Side-chain replacements in a nanobody against Listeria chorismate mutase

The target was chorismate mutase from Listeria, an enzyme of aromatic amino acid biosynthesis. The site was a mostly helical surface with an adjoining loop, where hydrophobic patches lay among charged residues.

Target sequence: METIKEYRKLINEIDFKLIRNIKARNLIVQSIGKIKSDKKINIMQEDRISELMNERKEIARKMQIDQEFIEDIFKLIVSQSCRLEEDIFKAEVNNK

Starting nanobody: QVQLVESGGGSVQAGGSLRLSCAASGSTSNISIAGWFRQAPGKEREGVAALIVSDGSTYYANSVKGRFTVSLDNAKNTVYLQMNSLKPEDTALYYCAAGQRRYYPGFLYGLNIYWGQGTQVTVSA

A model of the two together, with the target as the first chain:
Amino acid sequence: METIKEYRKLINEIDFKLIRNIKARNLIVQSIGKIKSDKKINIMQEDRISELMNERKEIARKMQIDQEFIEDIFKLIVSQSCRLEEDIFKAEVNNK
Amino acid sequence: QVQLVESGGGSVQAGGSLRLSCAASGSTSNISIAGWFRQAPGKEREGVAALIVSDGSTYYANSVKGRFTVSLDNAKNTVYLQMNSLKPEDTALYYCAAGQRRYYPGFLYGLNIYWGQGTQVTVSA
């Protein structure tokens, strides 16, 4: 019985779900970016980054996952979200 | 806070040229993208041109390609729209918009979007 091979298959399935959830999150961010652009309103991003990170770290603590590691993951995710908002800005021009 | 002020609008006959300016003032560090939008009476706002500050890349709506040029003067914090070969269909209120990256030490966490008040461009036949 190839127990390690079976575990690698399970890891692959979990990794697919992680990527799928990132895609779903990106679609929601794109919808938010479209709303900001359509309203033609000066939109100031609320400075809630500490609150967001504390909430994610608390979830990690409850699940016995390294809090600093989870914080680093969400820093990457949030930075990507901001770049997606810039892409919405460009798309409004580049959409012919 | 960033304030955007457009200028350079006016009336011109078809075939003429105008140059719009968008001056940014206030806390202008980390502006990463800027562009021009327009809205004619009774129509939805449309994007006209955009510029990426970091590498100077430009993007244009098909209706203005070859006639309009967007550019940036970093020293003056000013974005320009050179409009040549103007047509009556270009008549609109032209708005400047800009995106400013916000950083927490160590990472990008947000984007502020600012809009100008607009400048009128009228092109008569």
């Amino acid at each position: 019985m190839e127990t390690i091979k079976e575990y690698r298959k399970l890891i692959n399935e979990i990794d697919f779900k992680l990527i799928r959830n990132i895609k779903a999150r990106n679609l929601i961010v794109q919808s938010i970016g479209k709303i900001k652009s359509d309203k033609k309103i000066n939109i100031m991003q609320e400075d809630r980054i500490s609150e967001l990170m504390n909430e994610r770290k608390e979830i990690a603590r409850k699940m016995q996952i390294d809090q600093e590691f989870i914080e680093d993951i969400f820093k990457l995710i949030v930075s990507q979200s901001c770049r997606l908002e810039e892409d919405i800005f460009k798309a409004e021009v580049n959409n012919k | 806070q960033v304030q955007l002020v457009e200028s350079g609008g006016g009336s011109v006959q078809a075939g003429g040229s105008l140059r719009l300016s968008c001056a940014a003032s206030g806390s202008t560090s980390n502006i990463s993208i800027a562009g021009w939008f327009r809205q004619a009476p009774g129509k939805e706002r449309e994007g006209v041109a955009a510029l990426i500050v970091s590498d100077g890349s430009t993007y244009y709506a098909n209706s203005v390609k070859g006639r309009f040029t967007v550019s940036l003067d970093n020293a003056k914090n000013t974005v320009y729209l050179q409009m040549n070969s103007l047509k009556p269909e270009d008549t609109a209120l032209y708005y400047c918009a800009a995106g400013q990256r916000r950083y927490y030490p160590g990472f990008l966490y947000g984007l502020n979007i600012y809009w100008g008040q607009g400048t009128q461009v009228t092109v008569s036949a």

Residues are numbered sequentially along each chain, without an antibody numbering scheme. At the start, the binder's CDR3 loop reached from the target's Met44 and Ile49 to its Cys82, Glu86 and Phe89, while CDR1, CDR2 and the framework added contacts around it. All structures and binding effects here are computed estimates that only experiments could confirm.

1. The p.Gly99Val variant was predicted to bind more strongly than the starting design. Gly99, in CDR3, had only grazed the target's Phe89, whereas valine rested against the ring. A small hydrophobic side chain plausibly filled spare room there, and the binder's Ile33 and Leu111 also gained contacts. This variant became the running best.

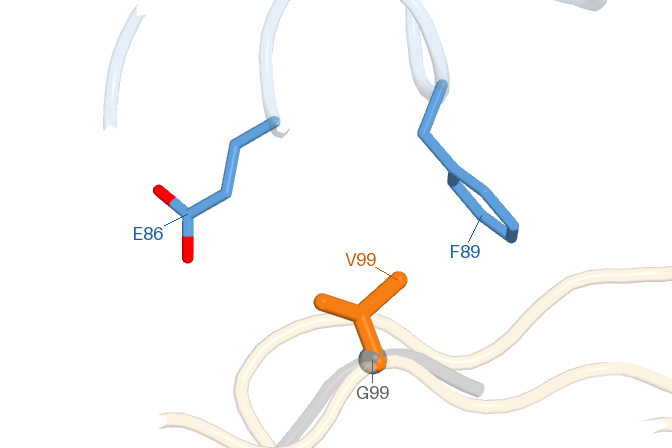
The p.Gly99Val replacement near target Glu86 and Phe89, with the old side chain gray, the new one orange and target residues blue. Only one of the repeated predictions is pictured each time, with dashes for its possible hydrogen bonds; a bond that most other predictions lack is treated as absent in the text.

2. Think of p.Ser32Ala, p.Val99Pro and p.Arg102Pro together as a large predicted downgrade to binding. Ser32 in CDR1 had hydrogen-bonded to the target's Glu86, and in CDR3, Val99 had met its Phe89 and Arg102 its Gln45 backbone. The variant had no reliable modelled placement. Losing a hydroxyl or constraining CDR3 with two prolines could each have contributed.

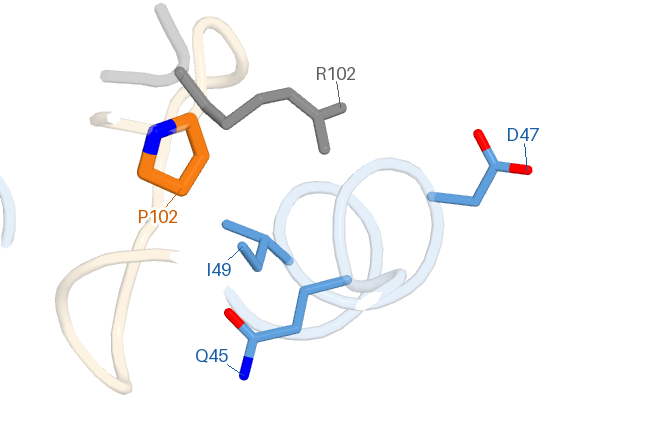
The p.Arg102Pro replacement with target Gln45, Asp47 and Ile49.

3. In comparison to the running best, the binder carrying p.Leu111Tyr and p.Tyr114Glu showed a large predicted loss of affinity. These CDR3 positions had supplied nonpolar contact, Leu111 to the target's Cys82, Glu85 and Glu86, and Tyr114 to its Met44. No dependable complex emerged, perhaps because tyrosine was too bulky or glutamate made a poor partner for methionine.

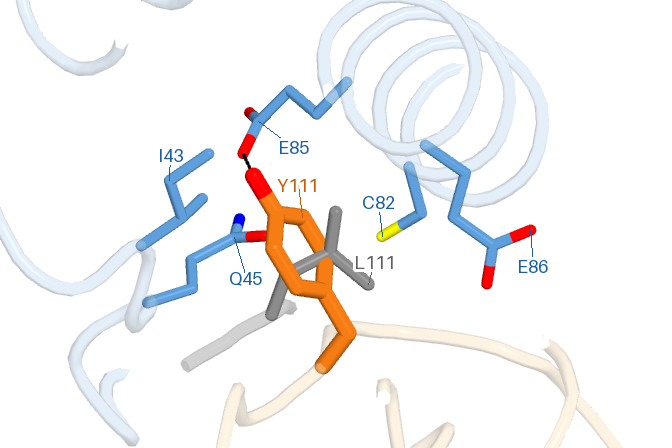
The p.Leu111Tyr replacement with target Cys82, Glu85 and Glu86.

4. Summary for p.Ser32Lys: a major predicted setback. Serine's hydrogen bond to the target's Glu86 was given up, and the binder's position became uncertain. Lysine might seem a natural partner for glutamate, but this spot apparently suited a short hydrogen-bond donor better than a long, charged one.

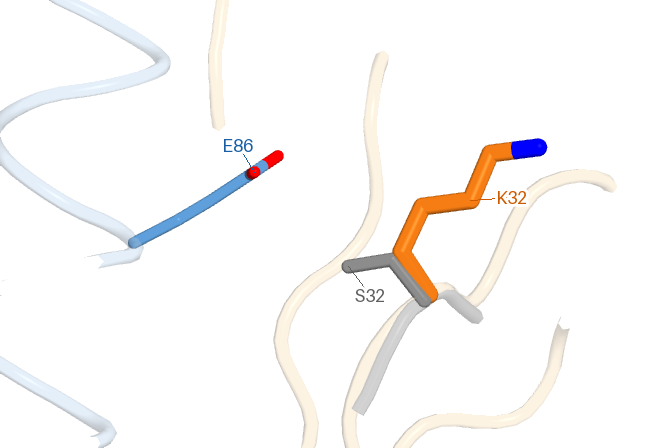
The p.Ser32Lys replacement beside target Glu86.

5. The p.Leu111Val variant was predicted to bind about as strongly as the running best. The shorter valine kept contact with the target's Cys82, lost Glu85 and Glu86, and formed a backbone hydrogen bond to its Lys36. Gains and losses seemed to balance, and the replacement was not carried forward at this point.

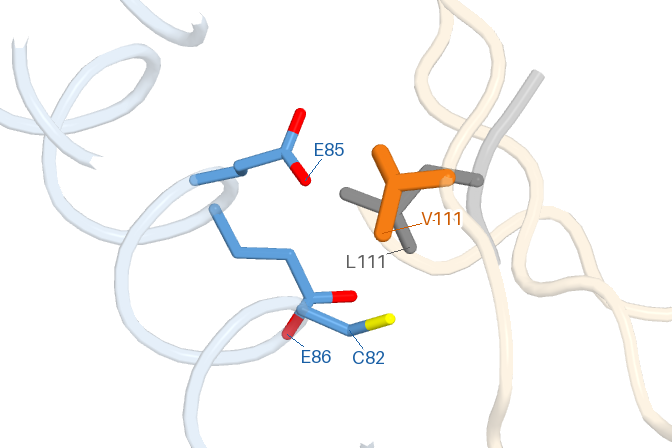
The p.Leu111Val replacement with target Cys82, Glu85 and Glu86.

6. Think of p.Ile33Val, p.Arg102Tyr and p.Leu108Ile as a steep downgrade to predicted binding. Ile33 in CDR1 had lain against the target's Glu86, Phe89 and Lys90, and Arg102 had bonded to its Gln45. Leu108 in CDR3 had touched the target's Cys82 while its backbone hydrogen-bonded to Ser79. Although two replacements were conservative, the variant found no convincing fit, and the cause could not be isolated.

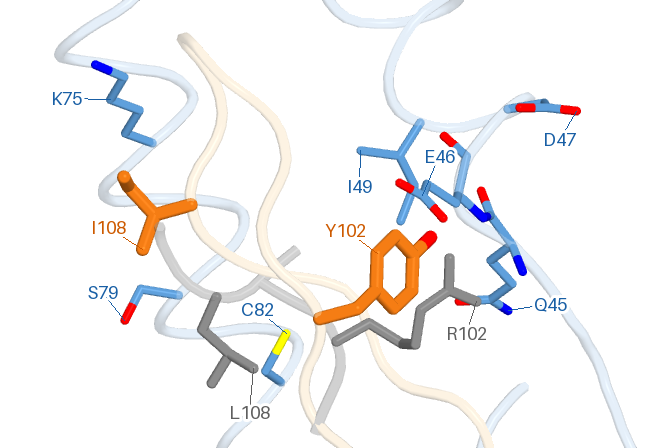
The p.Leu108Ile and p.Arg102Tyr replacements with target Gln45, Ser79 and Cys82.

7. Compared with the running best, the binder carrying p.Phe107Glu and p.Leu108Tyr showed a loss of computed affinity. Phe107 in CDR3 had covered a largely nonpolar patch formed by the target's Ile49, Met53, Lys75 and Val78. Glutamate made no lasting contact, and Tyr108 took over the patch, leaving the target's Ser79 and Cys82. The patch appeared to favor a ring, but the rearranged loop was an incomplete substitute.

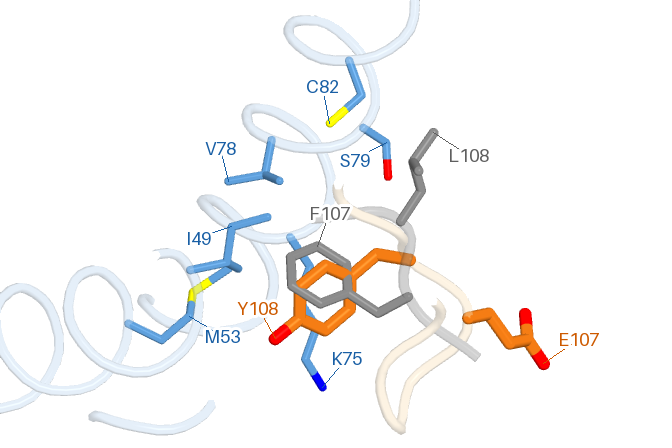
The p.Leu108Tyr and p.Phe107Glu replacements with target Ile49, Met53, Lys75 and Val78.

8. Summary for p.Tyr59Asp, p.Tyr104Val and p.Leu111Val: a predicted improvement. In CDR2, Asp59 turned simple contact with the target's Asn94 into a hydrogen bond, a natural role for a carboxylate facing an amide. In CDR3, Val104 touched the target's Glu46 where tyrosine had lacked a steady partner, and Val111 behaved as in variant 5. Framework Arg45 also gained a salt bridge to the target's Asp38. Because p.Leu111Val alone had been neutral, the gain likely involved one or both of the other replacements. All three entered the running best.

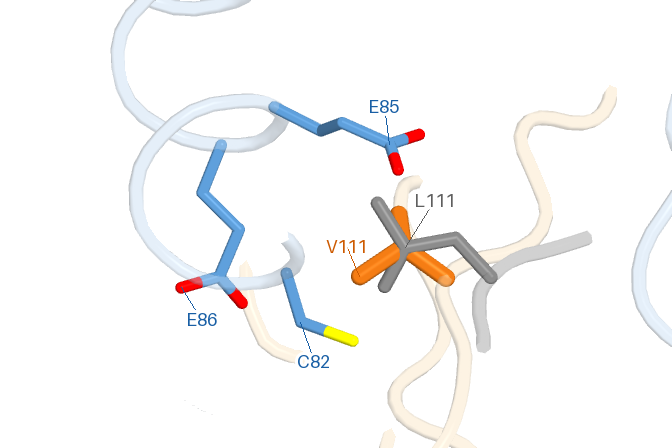
The p.Leu111Val replacement with target Cys82, Glu85 and Glu86.

9. The variant with p.Ile33Val, p.Asp59Tyr and p.Ile113Leu was expected to bind much less strongly. Val33 kept isoleucine's partners, while Tyr59 touched the target's Asn94 without the hydrogen bond. Leu113 in CDR3 stayed against the target's Phe89, but its backbone bonded to Ile43 in place of Asn42. The binder's Val104 also lost the target's Glu46. These modest shifts did not fully explain so large a decline.

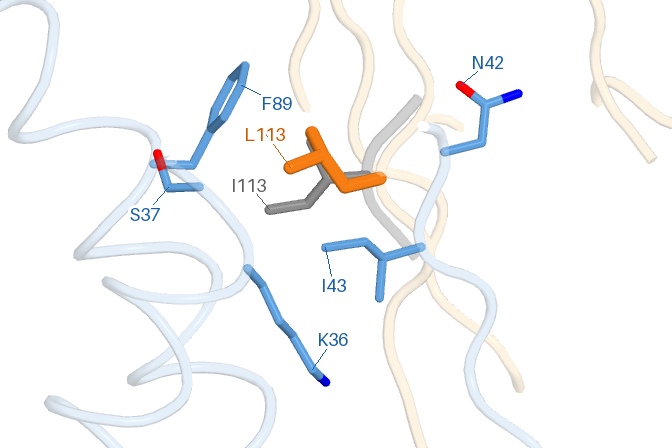
The p.Ile113Leu replacement with target Asn42, Ile43 and Phe89.

10. Think of p.Val99Phe, p.Phe107Ser and p.Leu108Phe as a severe downgrade to modelled binding. The original side chains had met the target's Phe89, its Ile49 patch and its Cys82, respectively, and the variant could not be placed reliably. Serine was probably too small and polar to cover the patch, and either new ring might have crowded its neighbors.

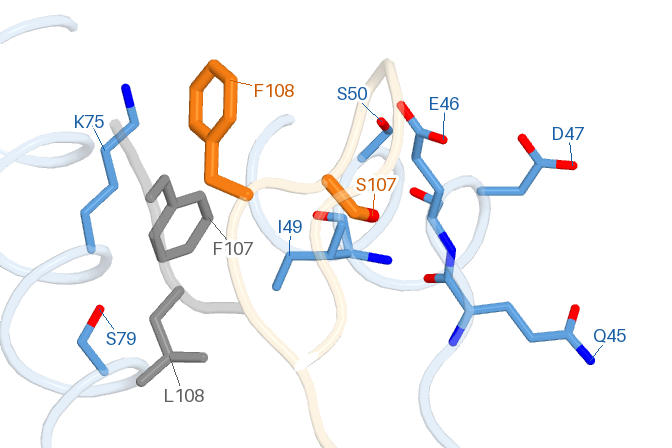
The p.Leu108Phe and p.Phe107Ser replacements, laid onto the earlier design's pose, with target Ile49, Lys75 and Ser79.

11. Against the running best, the binder carrying p.Ala50Phe, p.Asp59Leu and p.Ala97Tyr showed a sharp predicted loss of affinity. Ala50 in CDR2 had touched the target's Val93, and Ala97 in CDR3 its Phe89. No credible binding arrangement remained. Alanines already in contact may have left little room for rings, and leucine could not reproduce aspartate's hydrogen bond to the target's Asn94.

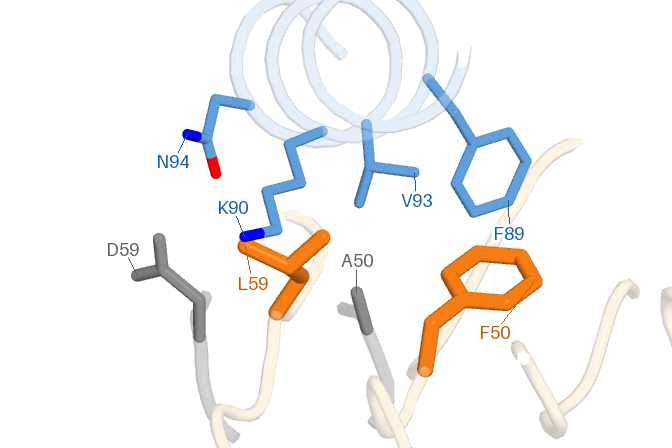
The p.Asp59Leu and p.Ala50Phe replacements with target Phe89, Val93 and Asn94.

12. Summary for p.Val99Gly and p.Val111Leu: a major predicted setback. Both restored starting residues, replacing valines that had met the target's Phe89 and Cys82, and the modelled placement became unreliable. Variants 1 and 5 made the loss of Val99 the likelier cause. However, the starting design had tolerated both residues, so the surrounding sequence probably mattered too.

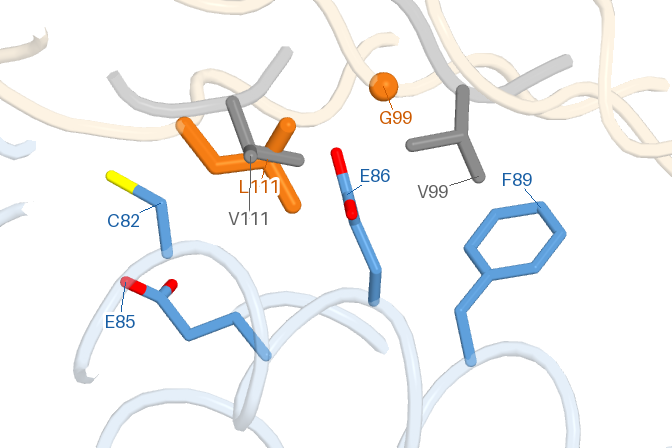
The p.Val111Leu and p.Val99Gly replacements with target Cys82, Glu86 and Phe89.

13. The p.Leu108Tyr variant was predicted to bind less strongly. Tyrosine retained contact with the target's Cys82 and added a backbone hydrogen bond to its Ser79. Elsewhere some contacts appeared, but the binder's Arg45, Val104 and Tyr109 lost theirs with the target's Ser37 side chain, Glu46 and Met44, respectively. The larger ring may have shifted the binder, outweighing the local gain.

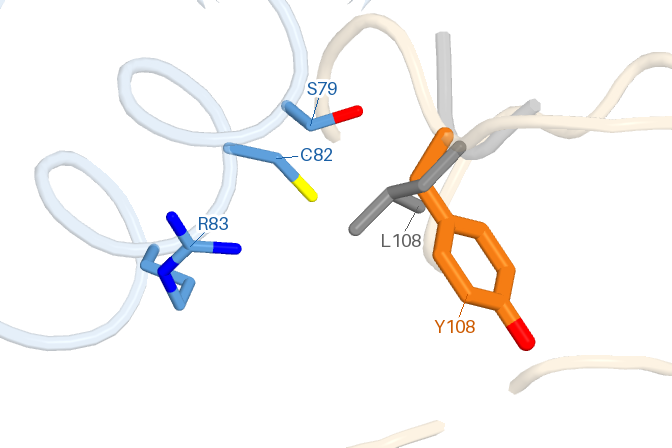
The p.Leu108Tyr replacement with target Ser79, Cys82 and Arg83.

14. Think of p.Val111Trp as a large predicted downgrade. Valine had sat against the target's Cys82 with a backbone bond to its Lys36, whereas the tryptophan variant had no trustworthy fit. A space that accepted leucine or valine was probably too tight for an indole ring.

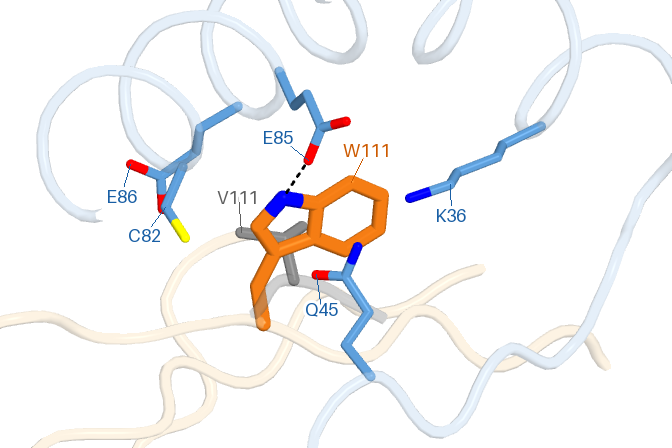
The p.Val111Trp replacement with target Lys36, Cys82, Glu85 and Glu86.

15. In comparison to the running best, the binder carrying p.Ser32Leu and p.Leu108Ile showed a large loss of expected affinity. Its position on the target was unresolved. Leu32 lacked the hydroxyl that had bonded to the target's Glu86, and Ile108 moved a branch closer to the backbone that had bonded to its Ser79. Either change could have been responsible.

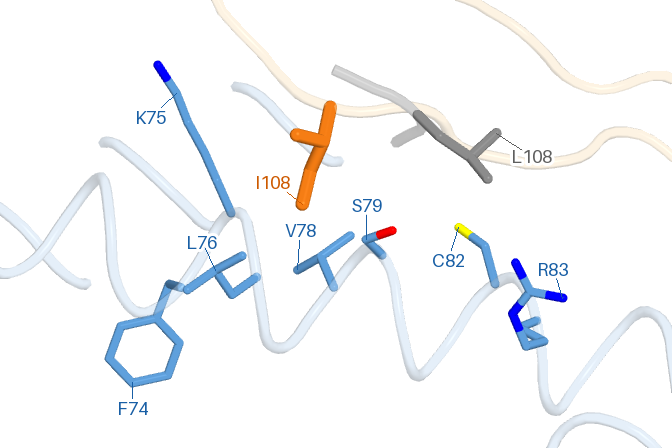
The p.Leu108Ile replacement with target Val78, Ser79 and Cys82.

16. Summary for p.Gly110Ser and p.Ile113Asp: a severe computed setback. Gly110 in CDR3 had only brushed the target's Met44 and Cys82, while Ile113 had lain against its Phe89 and bonded through the backbone to its Asn42. The variant yielded no dependable complex. Serine may have restricted a turn, or aspartate may have put a charge against the aromatic ring.

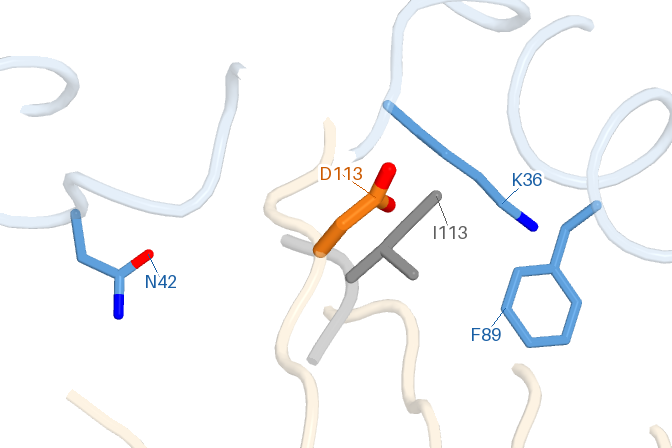
The p.Ile113Asp replacement with target Lys36, Asn42 and Phe89.

17. The variant with p.Arg102Leu and p.Ile113Thr was expected to bind more strongly. Arg102 had by now no steady partner, and leucine only skimmed the target's Met44. Threonine, branched like isoleucine but smaller and uncharged, preserved both the Asn42 bond and the Phe89 contact. The binder's Val111 gained the target's Glu85, while Arg45 lost the bridge to its Asp38. The contacts did not clearly explain the gain, and neither replacement could be credited alone. Both joined the running best.

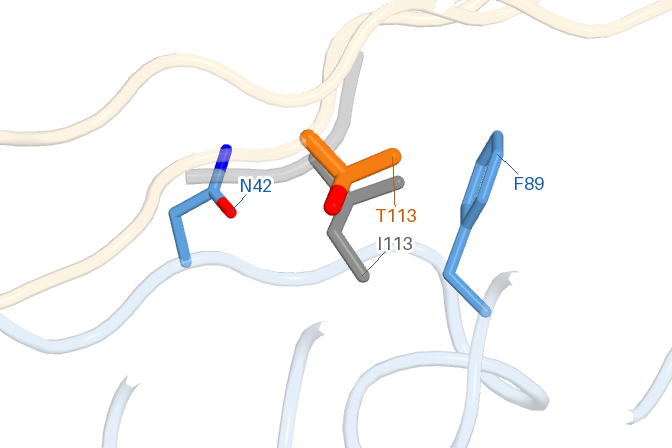
The p.Ile113Thr replacement with target Asn42 and Phe89.

18. Think of p.Val111Phe as a steep downgrade to predicted binding. Valine had nestled against the target's Cys82 and Glu85, but with phenylalanine the binder could not be positioned with confidence. As with tryptophan, the ring was probably too bulky.

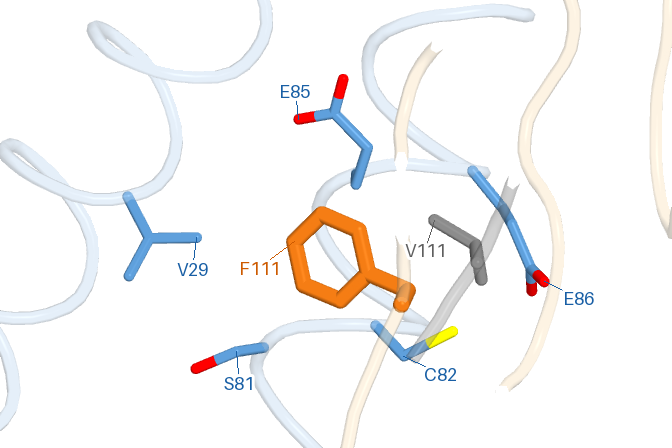
The p.Val111Phe replacement with target Cys82, Glu85 and Glu86.

19. Compared with the running best, the binder carrying p.Leu108Ile, p.Tyr109Phe and p.Val111Tyr showed a large predicted loss of affinity. Tyr109 in CDR3 had spanned the target's Met44, Gln45, Glu46 and Ile49, and the other two positions had flanked its Cys82. No reliable complex formed in the model. The ring at binder position 111 was a likely contributor, leaving the cost of the other replacements unknown.

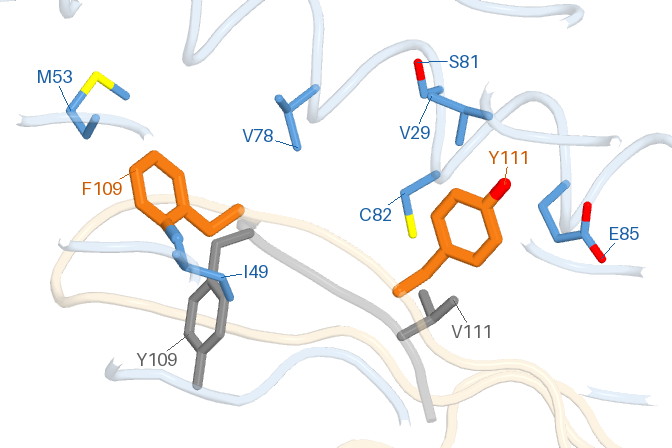
The p.Val111Tyr and p.Tyr109Phe replacements with target Ile49, Cys82 and Glu85.

Variant 17 was the overall best, with a confidently modelled interface and much stronger predicted binding than the starting design. It carried p.Tyr59Asp, p.Gly99Val, p.Arg102Leu, p.Tyr104Val, p.Leu111Val and p.Ile113Thr.

Final nanobody: QVQLVESGGGSVQAGGSLRLSCAASGSTSNISIAGWFRQAPGKEREGVAALIVSDGSTDYANSVKGRFTVSLDNAKNTVYLQMNSLKPEDTALYYCAAVQRLYVPGFLYGVNTYWGQGTQVTVSA

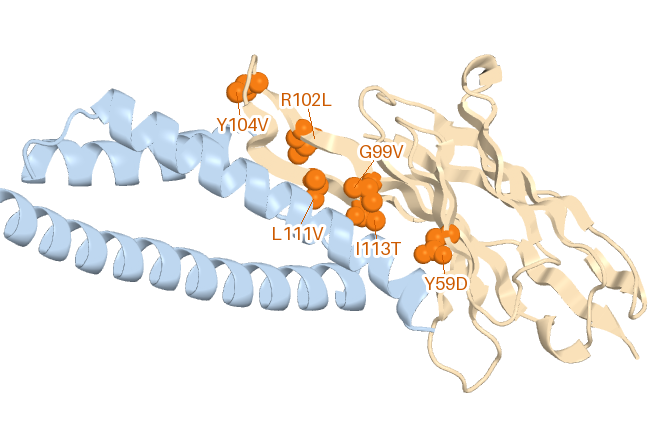
The final complex, with the target pale blue, the binder pale orange and the side chains that differ from the start as orange spheres.

For this target, the predictions favored compact side chains around its Phe89: the binder's Ile33, Ala97, Val99 and Thr113, alongside the framework ring of Phe37. Valine at 99 was the only replacement that improved predicted binding on its own. Near the target's Cys82, they favored leucine at binder position 108 and valine or leucine at 111. The binder's aromatic residues fitted farther along, with Phe107 covering the target's Ile49, Met53, Lys75 and Val78, and Tyr109 reaching its Met44.

The favored polar contacts joined the binder's Ser32 and Arg101 to the target's Glu86, its Asp59 to the target's Asn94, and its Arg45 to the target's Ser37 and Glu92. Backbone hydrogen bonds from binder positions 108 and 113 held the target's Ser79 and Asn42.

The predictions argued most directly against large rings at binder position 111, lysine at 32 and, less strongly, tyrosine at 108. Prolines in CDR3, rings at 50 or 97, isoleucine at 108, glutamate or serine at 107 and aspartate at 113 also fared poorly, but only in combinations, so they warrant more tentative caution.